# Replacements in a minibinder against a CopG domain protein

The binder covers two helices of its target and the loop between them, a surface where isoleucine, leucine, valine and alanine lie among charged side chains, many of them acidic. The target is a bacterial ribbon-helix-helix protein, annotated as CopG domain-containing, and the binder is an 82-residue minibinder with three helices.

Target sequence: MKNQHLSDPITMRIPRDLLAEIEEIASLTERSRSWVIVRAMKAYLAAEGREIRDIAKARCAIENGEGIDLDTVIEEAEAIIKGAAA

Starting binder: SNNPKGHALAVRARHAILRFRQILEASGGTRGAFLQVVKELRDEGKALKKAVEAQIESEADKKRALKVIMYLFKEFLKEIQQ

Here is the predicted structure of the unmutated complex.
Amino acid sequence: MKNQHLSDPITMRIPRDLLAEIEEIASLTERSRSWVIVRAMKAYLAAEGREIRDIAKARCAIENGEGIDLDTVIEEAEAIIKGAAA
Amino acid sequence: SNNPKGHALAVRARHAILRFRQILEASGGTRGAFLQVVKELRDEGKALKKAVEAQIESEADKKRALKVIMYLFKEFLKEIQQ
């Protein structure tokens, strides 16, 4: 049974000041540098990363099918508003 | 093939959707909040259309940007009407 929780190691260079901040937090929390980085990247992927993916999905959907134009969505909104005025 | 201004306007549309969802969640989904959100979506849709026309030069890129924005807003409208 194979269950690969972590990837192979990666190599990267980061600004020295950023690394010093990472090492300080790792020390203060009694965690590894990897723990700090992974935690930060999880937060980024849940916020900005999700935004990038959602827009990319929209683009793929448009390329794979003919969408209606924005005027149609605006007209639908207007119809909802008008129906509520009754 | 991705126009940076088209991408920025799609991001603006997504940020508007997040704000609309927050309004609905804060209200507990009242009819008043629903109608407020639909009116704001209409107004932002009109503003985004004008921004695409003003900021993007290529007609193909305008059309692509408008379709992406439409998709995002249409999916949201379907979500809040369920």

All structures and outcomes here come from computed models assessed at the interface, and none has been measured. Each mutant is built on and compared with the template, the best design so far, which at first is the starting binder. Target residues are always labelled as such; all others are the binder's.

## F73->E and L77->Y

In helix 3, F73 grazes target V73 and L77 rests on target E76. What happens with glutamate and tyrosine in their places?

Prediction: The mutant is far less likely to bind, by the model, and has no reliable pose. A charge in a nonpolar setting or a bulky ring could be responsible, but the replacements are not separated.

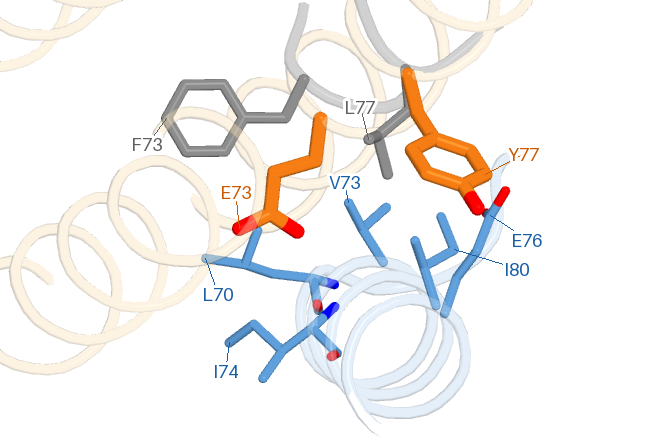
F73->E and L77->Y laid onto the template's pose near target V73, E76 and I80, with old side chains gray, new ones orange and target residues blue. Throughout, dashed lines are the polar contacts of just the one model drawn; the text follows the consensus of the predictions, so the two can differ.

## V38->F

V38, in helix 2, sits against target A77, I80 and I81. How does phenylalanine fare there?

Prediction: The model finds binding less likely and cannot place the binder with confidence. The ring is probably too large for a nonpolar site that valine already fills.

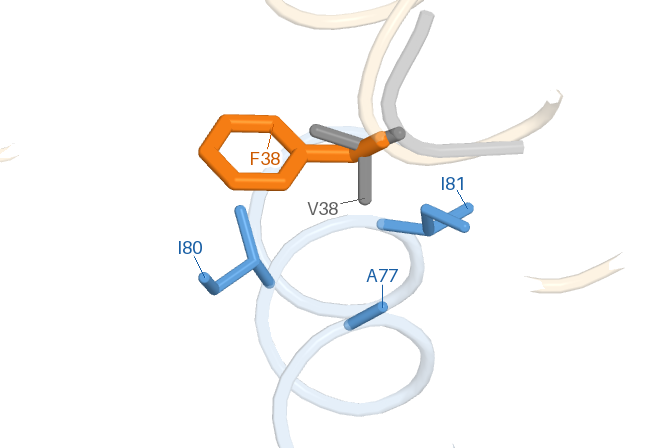
V38->F beside target A77, I80 and I81.

## L41->K

L41, in helix 2, lightly touches target V73 and A77. What does lysine do here?

Prediction: This mutant is less likely to bind, by the model, and its pose is uncertain. A likely cause is the cost of drawing a charge out of water and into nonpolar surroundings.

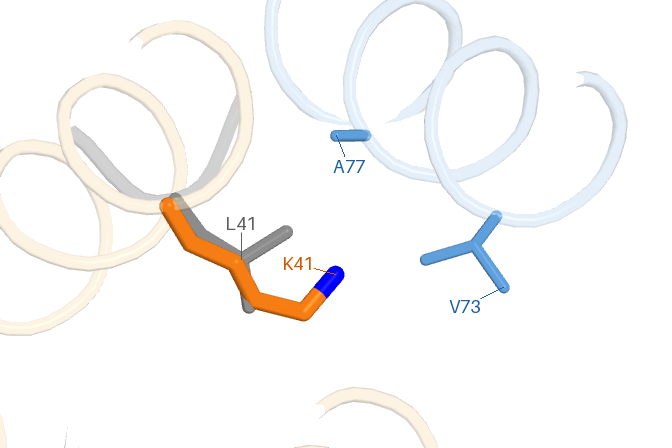
L41->K near target V73 and A77.

## K49->V and M70->N

K49 in helix 2 forms a salt bridge with target D71, while M70 in helix 3 lies across target G67 through L70 and V73. What follows from valine and asparagine?

Prediction: Binding is about as likely as before in the model, so the template stays. V49 meets target L70, and N70 touches target I68 and V73, hydrogen bonding to the latter's backbone. These gains may offset the lost salt bridge and V68's lost contact with target R59.

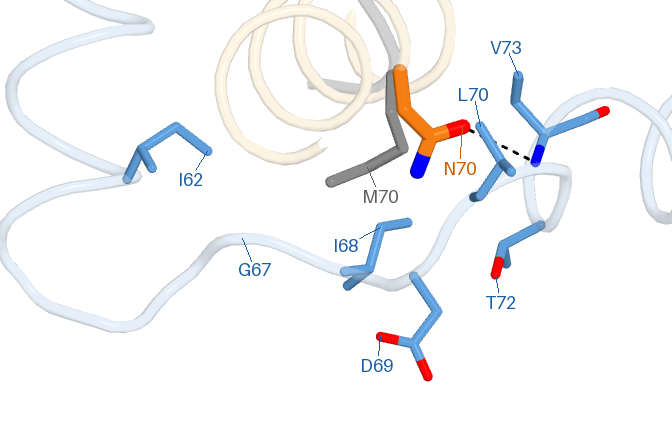
M70->N with target G67, I68, D69, L70 and V73.

## M70->K

What if M70, spanning that same target loop and the start of the next helix, becomes lysine?

Prediction: By the model, the mutant is less likely to bind. No dependable pose emerges, but lysine is about as long as methionine and may carry its charge too close to target I68, L70 and V73.

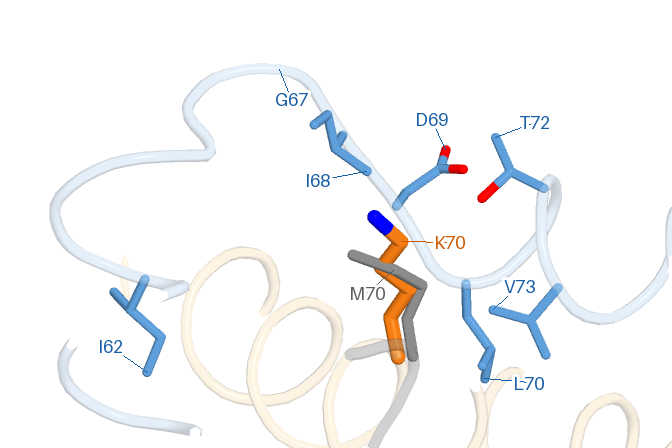
M70->K among target I68, D69, L70 and V73.

## V68->T and L77->Y

In helix 3, V68 contacts target R59 and L77 contacts target E76. How do threonine and tyrosine compare?

Prediction: The pair makes binding less likely, by the model, and leaves the pose unresolved. Both mutants containing L77->Y lose ground, which casts suspicion on the tyrosine, although it is never tested alone.

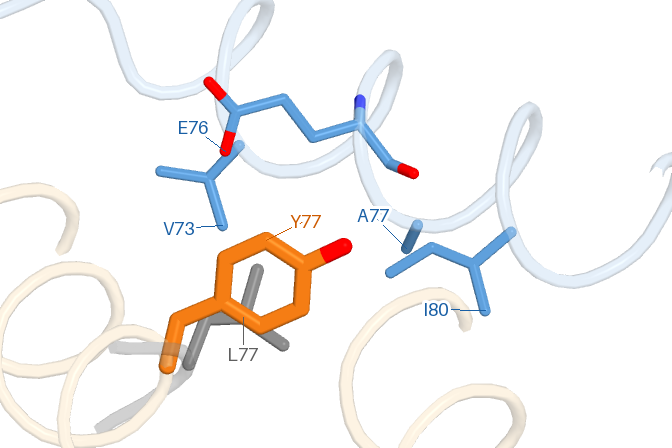
L77->Y near target V73, E76, A77 and I80.

## R42->E

R42, in helix 2, forms a salt bridge with target E78 and leans on target I81. What does reversing its charge do?

Prediction: The modelled likelihood of binding hardly moves, and the template keeps arginine. E42 lies against target E78 despite their like charges. The contacts do not explain this tolerance.

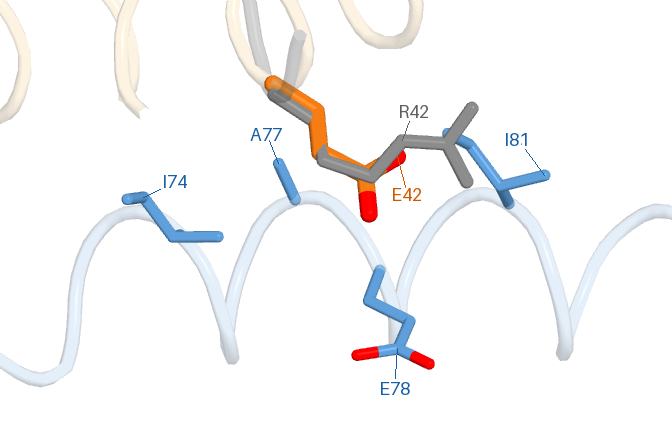
R42->E beside target E78 and I81.

## F73->Y

F73 has only glancing contact with target V73. Does adding a hydroxyl to its ring matter?

Prediction: The mutant is about as likely to bind, by the model, and is not carried forward. Y73 touches target V73 just as lightly, suggesting that the ring keeps its role and the hydroxyl finds room.

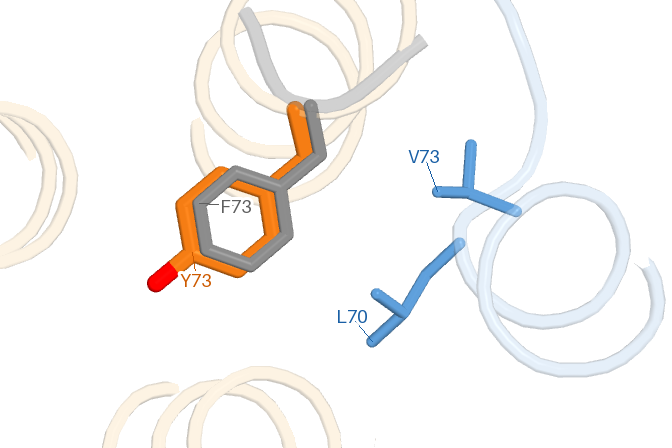
F73->Y near target L70 and V73.

## N2->T

N2, in the binder's opening loop, hydrogen bonds to target R59. What changes with threonine?

Prediction: The model sees binding as no more or less likely, and N2 stays. T2 only brushes target R59, so the hydrogen bond from this probably flexible end seems to contribute little.

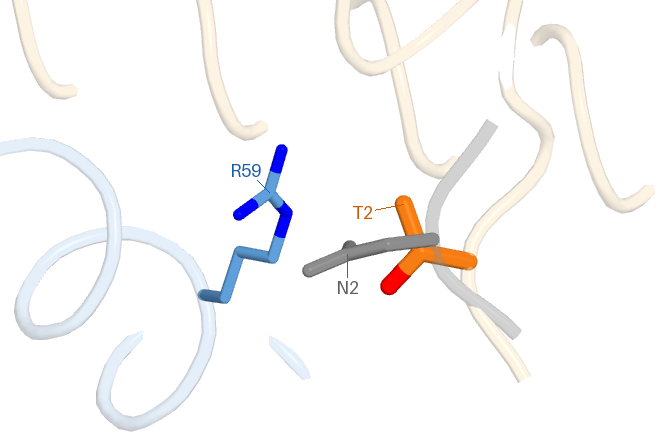
N2->T beside target R59.

## L18->R and R64->F

L18 in helix 1 has no lasting target contact, and R64 in helix 3 forms a salt bridge with target E63. What if they become arginine and phenylalanine?

Prediction: This mutant is more likely to bind, by the model, and becomes the template. R18 forms a salt bridge with target E51, while F64 lies on target R59, I62 and E63. The backbone of S1 takes over from H7 in hydrogen bonding to target R59, and R14 and L72 meet target I55 as A10 leaves it. The new charge pair, the ring's nonpolar contact or both may account for the gain.

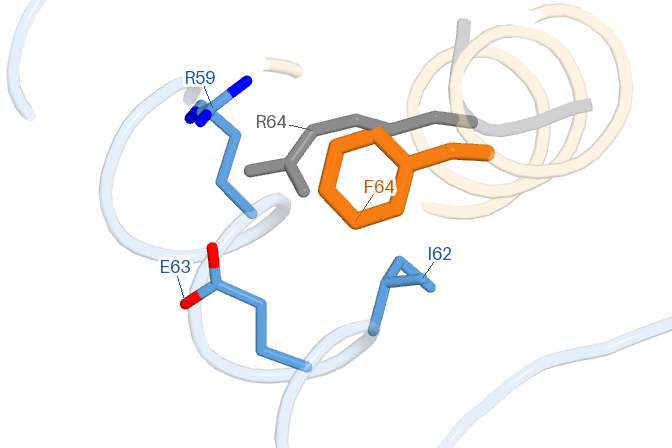
R64->F with target R59, I62 and E63.

## E79->D

In the new template, E79 of helix 3 forms a salt bridge with target R50. How does a shorter acid fare?

Prediction: Binding is about equally likely in the model, and E79 remains. D79 makes no consistent target contact, which suggests that this bridge is dispensable.

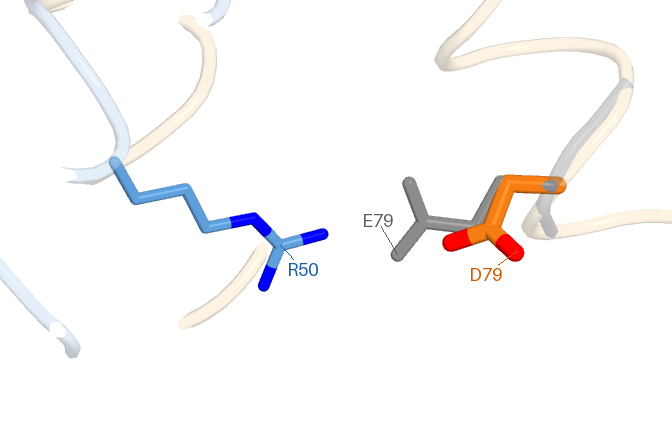
E79->D near target R50.

## M70->A

M70 now touches target I68, L70 and V73. What comes of trimming it to alanine?

Prediction: The model makes this mutant more likely to bind, and it becomes the template. A70 still touches target I68 and L70. I69 gains contact with target L70, and salt bridges join K67 to target D69 and R14 to target E51, though Q81 loses its hydrogen bond to target E76. A small, uncharged side chain may let helix 3 settle against the loop better than methionine, asparagine or lysine does.

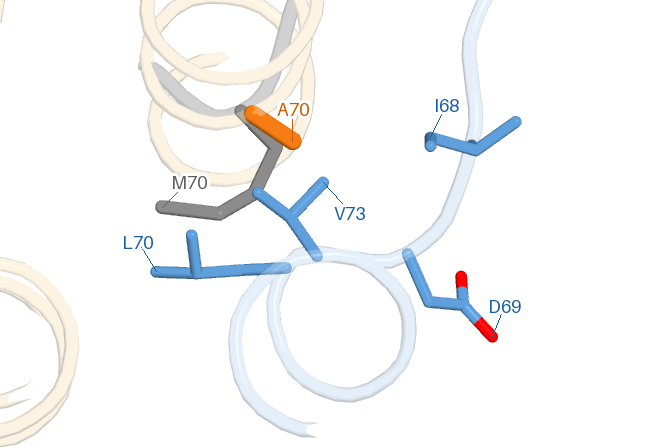
M70->A with target I68, D69, L70 and V73.

## R14->A

R14, in helix 1, forms salt bridges with target E51 and D54, touches target I55 and lies near the positive target R50. What does alanine do in its place?

Prediction: Binding becomes more likely, by the model, and the replacement joins the template. A14 sits against target E51 and I55, while A10 reaches target I55, R18 target A47 and R21 target R50. Relief from crowding or charge repulsion may outweigh the lost bridges.

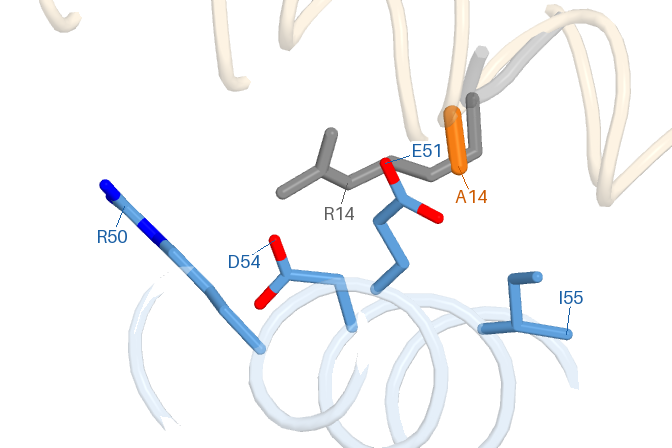
R14->A with target R50, E51, D54 and I55.

## L41->V and K67->F

L41 skims target V73 and A77, and K67 in helix 3 touches target I62 and pairs with target D69. What is the effect of valine and phenylalanine?

Prediction: The modelled chance of binding is much the same, and neither replacement is kept. V41 has no stable target contact, while F67 covers target I62, G67 and I68. That coverage may balance losing the salt bridge and the contacts of V11 with target I55 and V68 with target I62.

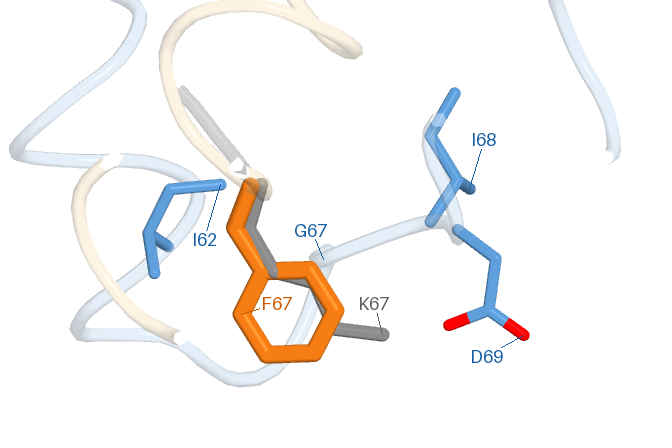
K67->F beside target I62, G67, I68 and D69.

## F73->I

F73 is only just in reach of target L70 and V73. How does branched isoleucine compare with the ring?

Prediction: By the model, the mutant is about as likely to bind, so the template holds. I73 and K74 settle on target V73, K49 on target L70 and H15 on target E51. Added contacts bring no clear benefit, and the position seems to accept several largely nonpolar shapes.

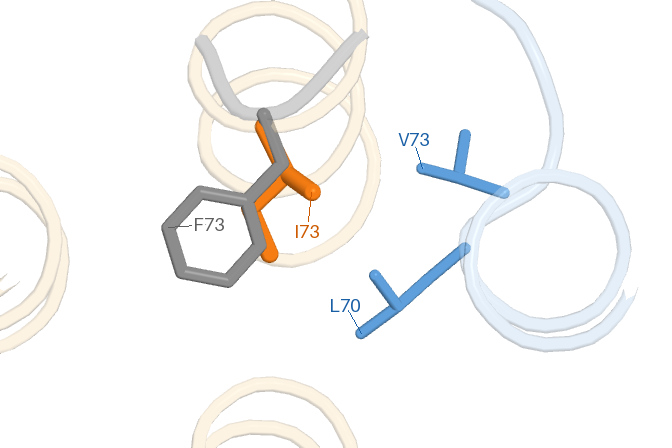
F73->I near target L70 and V73.

## F64->Y

F64 rests on target R59, I62 and E63. What does tyrosine change?

Prediction: Binding is neither more nor less likely in the model, and F64 stays. Y64 still touches target R59 and I62 and hydrogen bonds to target E63. That bond may be offset elsewhere, as K67 loses its bridge to target D69, V11 leaves target I55 and V68 leaves target R59.

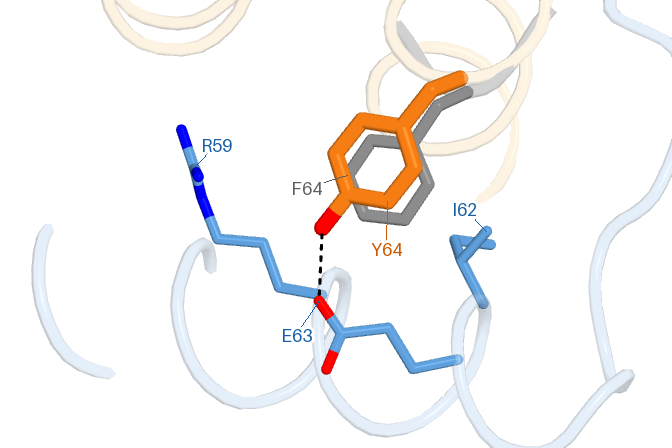
F64->Y with target R59, I62 and E63.

## K39->Y and F64->L

K39 in helix 2 lies against target I81, and F64 against target R59, I62 and E63. What happens with tyrosine and leucine?

Prediction: The model finds binding about as likely, and the template is unchanged. Y39 keeps the contact with target I81, but L64 only grazes target R59 and I62. S1 and N2 lose their hydrogen bonds to target R59, and V11 parts from target I55. Unless Y39 compensates, the ring at position 64 appears optional.

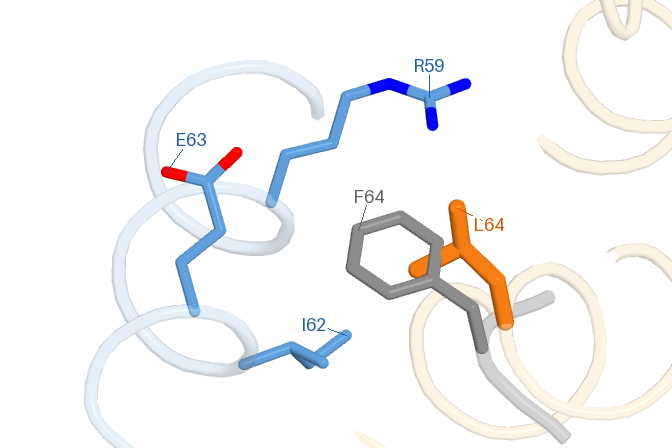
F64->L near target R59, I62 and E63.

## V68->M

V68 contacts target R59 and I62. How does the longer methionine fare?

Prediction: This mutant is about as likely to bind as the template, by the model, and is set aside. M68 also reaches target A58, and K67 meets target G67, while N2 loses its bond to target R59 and A10 leaves target I55. The flexible chain seems to fit without adding much.

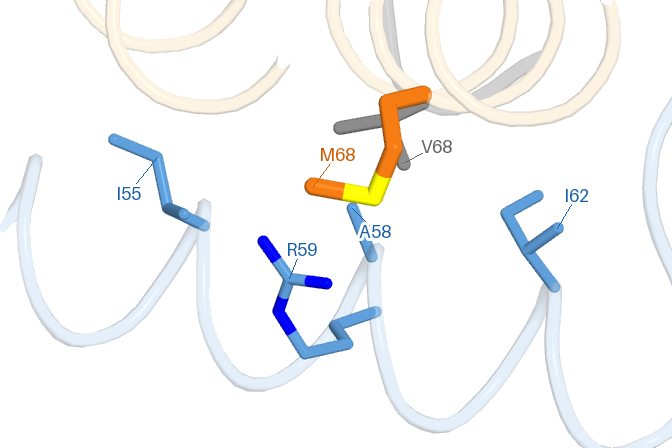
V68->M with target I55, A58, R59 and I62.

## G45->A and F64->E

G45 in helix 2 has faint contact with target L70 and I74, while F64 covers target R59, I62 and E63. What do alanine and glutamate bring?

Prediction: The likelihood of binding stays roughly level in the model, and neither replacement is adopted. A45 touches target I74 and E64 forms a salt bridge with target R59. H7 replaces V11 against target I55, R42 and K46 gain contacts with target E78, and S1 and N2 lose their bonds to target R59. Charge pairing may stand in for the ring's contacts.

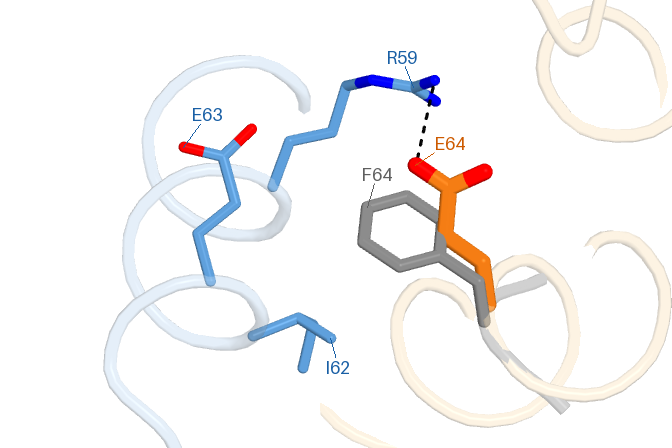
F64->E beside target R59, I62 and E63.

## The best design and what the target wants

The best design carries L18->R, R64->F, M70->A and R14->A. By the model it is far more likely to bind than the starting binder, and its interface is predicted with confidence.

Final sequence: SNNPKGHALAVRAAHAIRRFRQILEASGGTRGAFLQVVKELRDEGKALKKAVEAQIESEADKKFALKVIAYLFKEFLKEIQQ

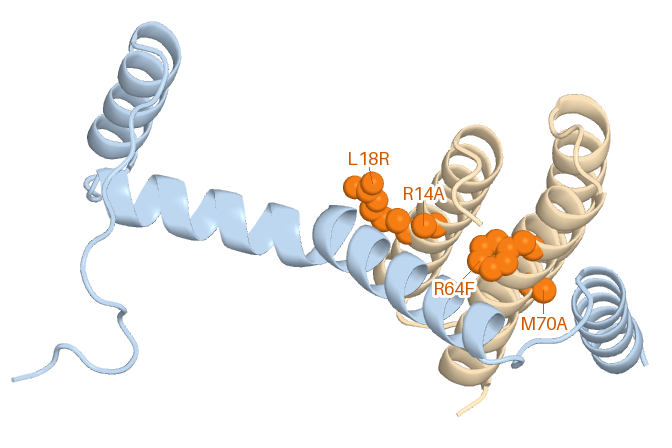
The whole final complex, with the target pale blue, the binder pale orange and side chains that differ from the start as orange spheres.

The predictions favor a closely fitting nonpolar face across all three binder helices. A10, V11 and A14 cover target I55. L35, V38 and their neighbors meet the patch around target A77, I80 and I81. V68, Y71 and L72 lie along the region of target A58 and I62, while I69 and A70 meet target L70. Many of these positions are untested, and the clearest single gains come from alanine at 14 and 70.

Arginine at 18, facing target E51, is favored together with phenylalanine at 64, although 64 tolerates varied side chains. Position 73 accepts phenylalanine, tyrosine or isoleucine. The individual polar links made by N2, R42 and E79 appear to matter little.

The predictions argue against a large ring at 38 and lysine at 41 or 70. Glutamate at 73, threonine at 68 and tyrosine at 77 also deserve caution, though the evidence against them comes only from paired replacements.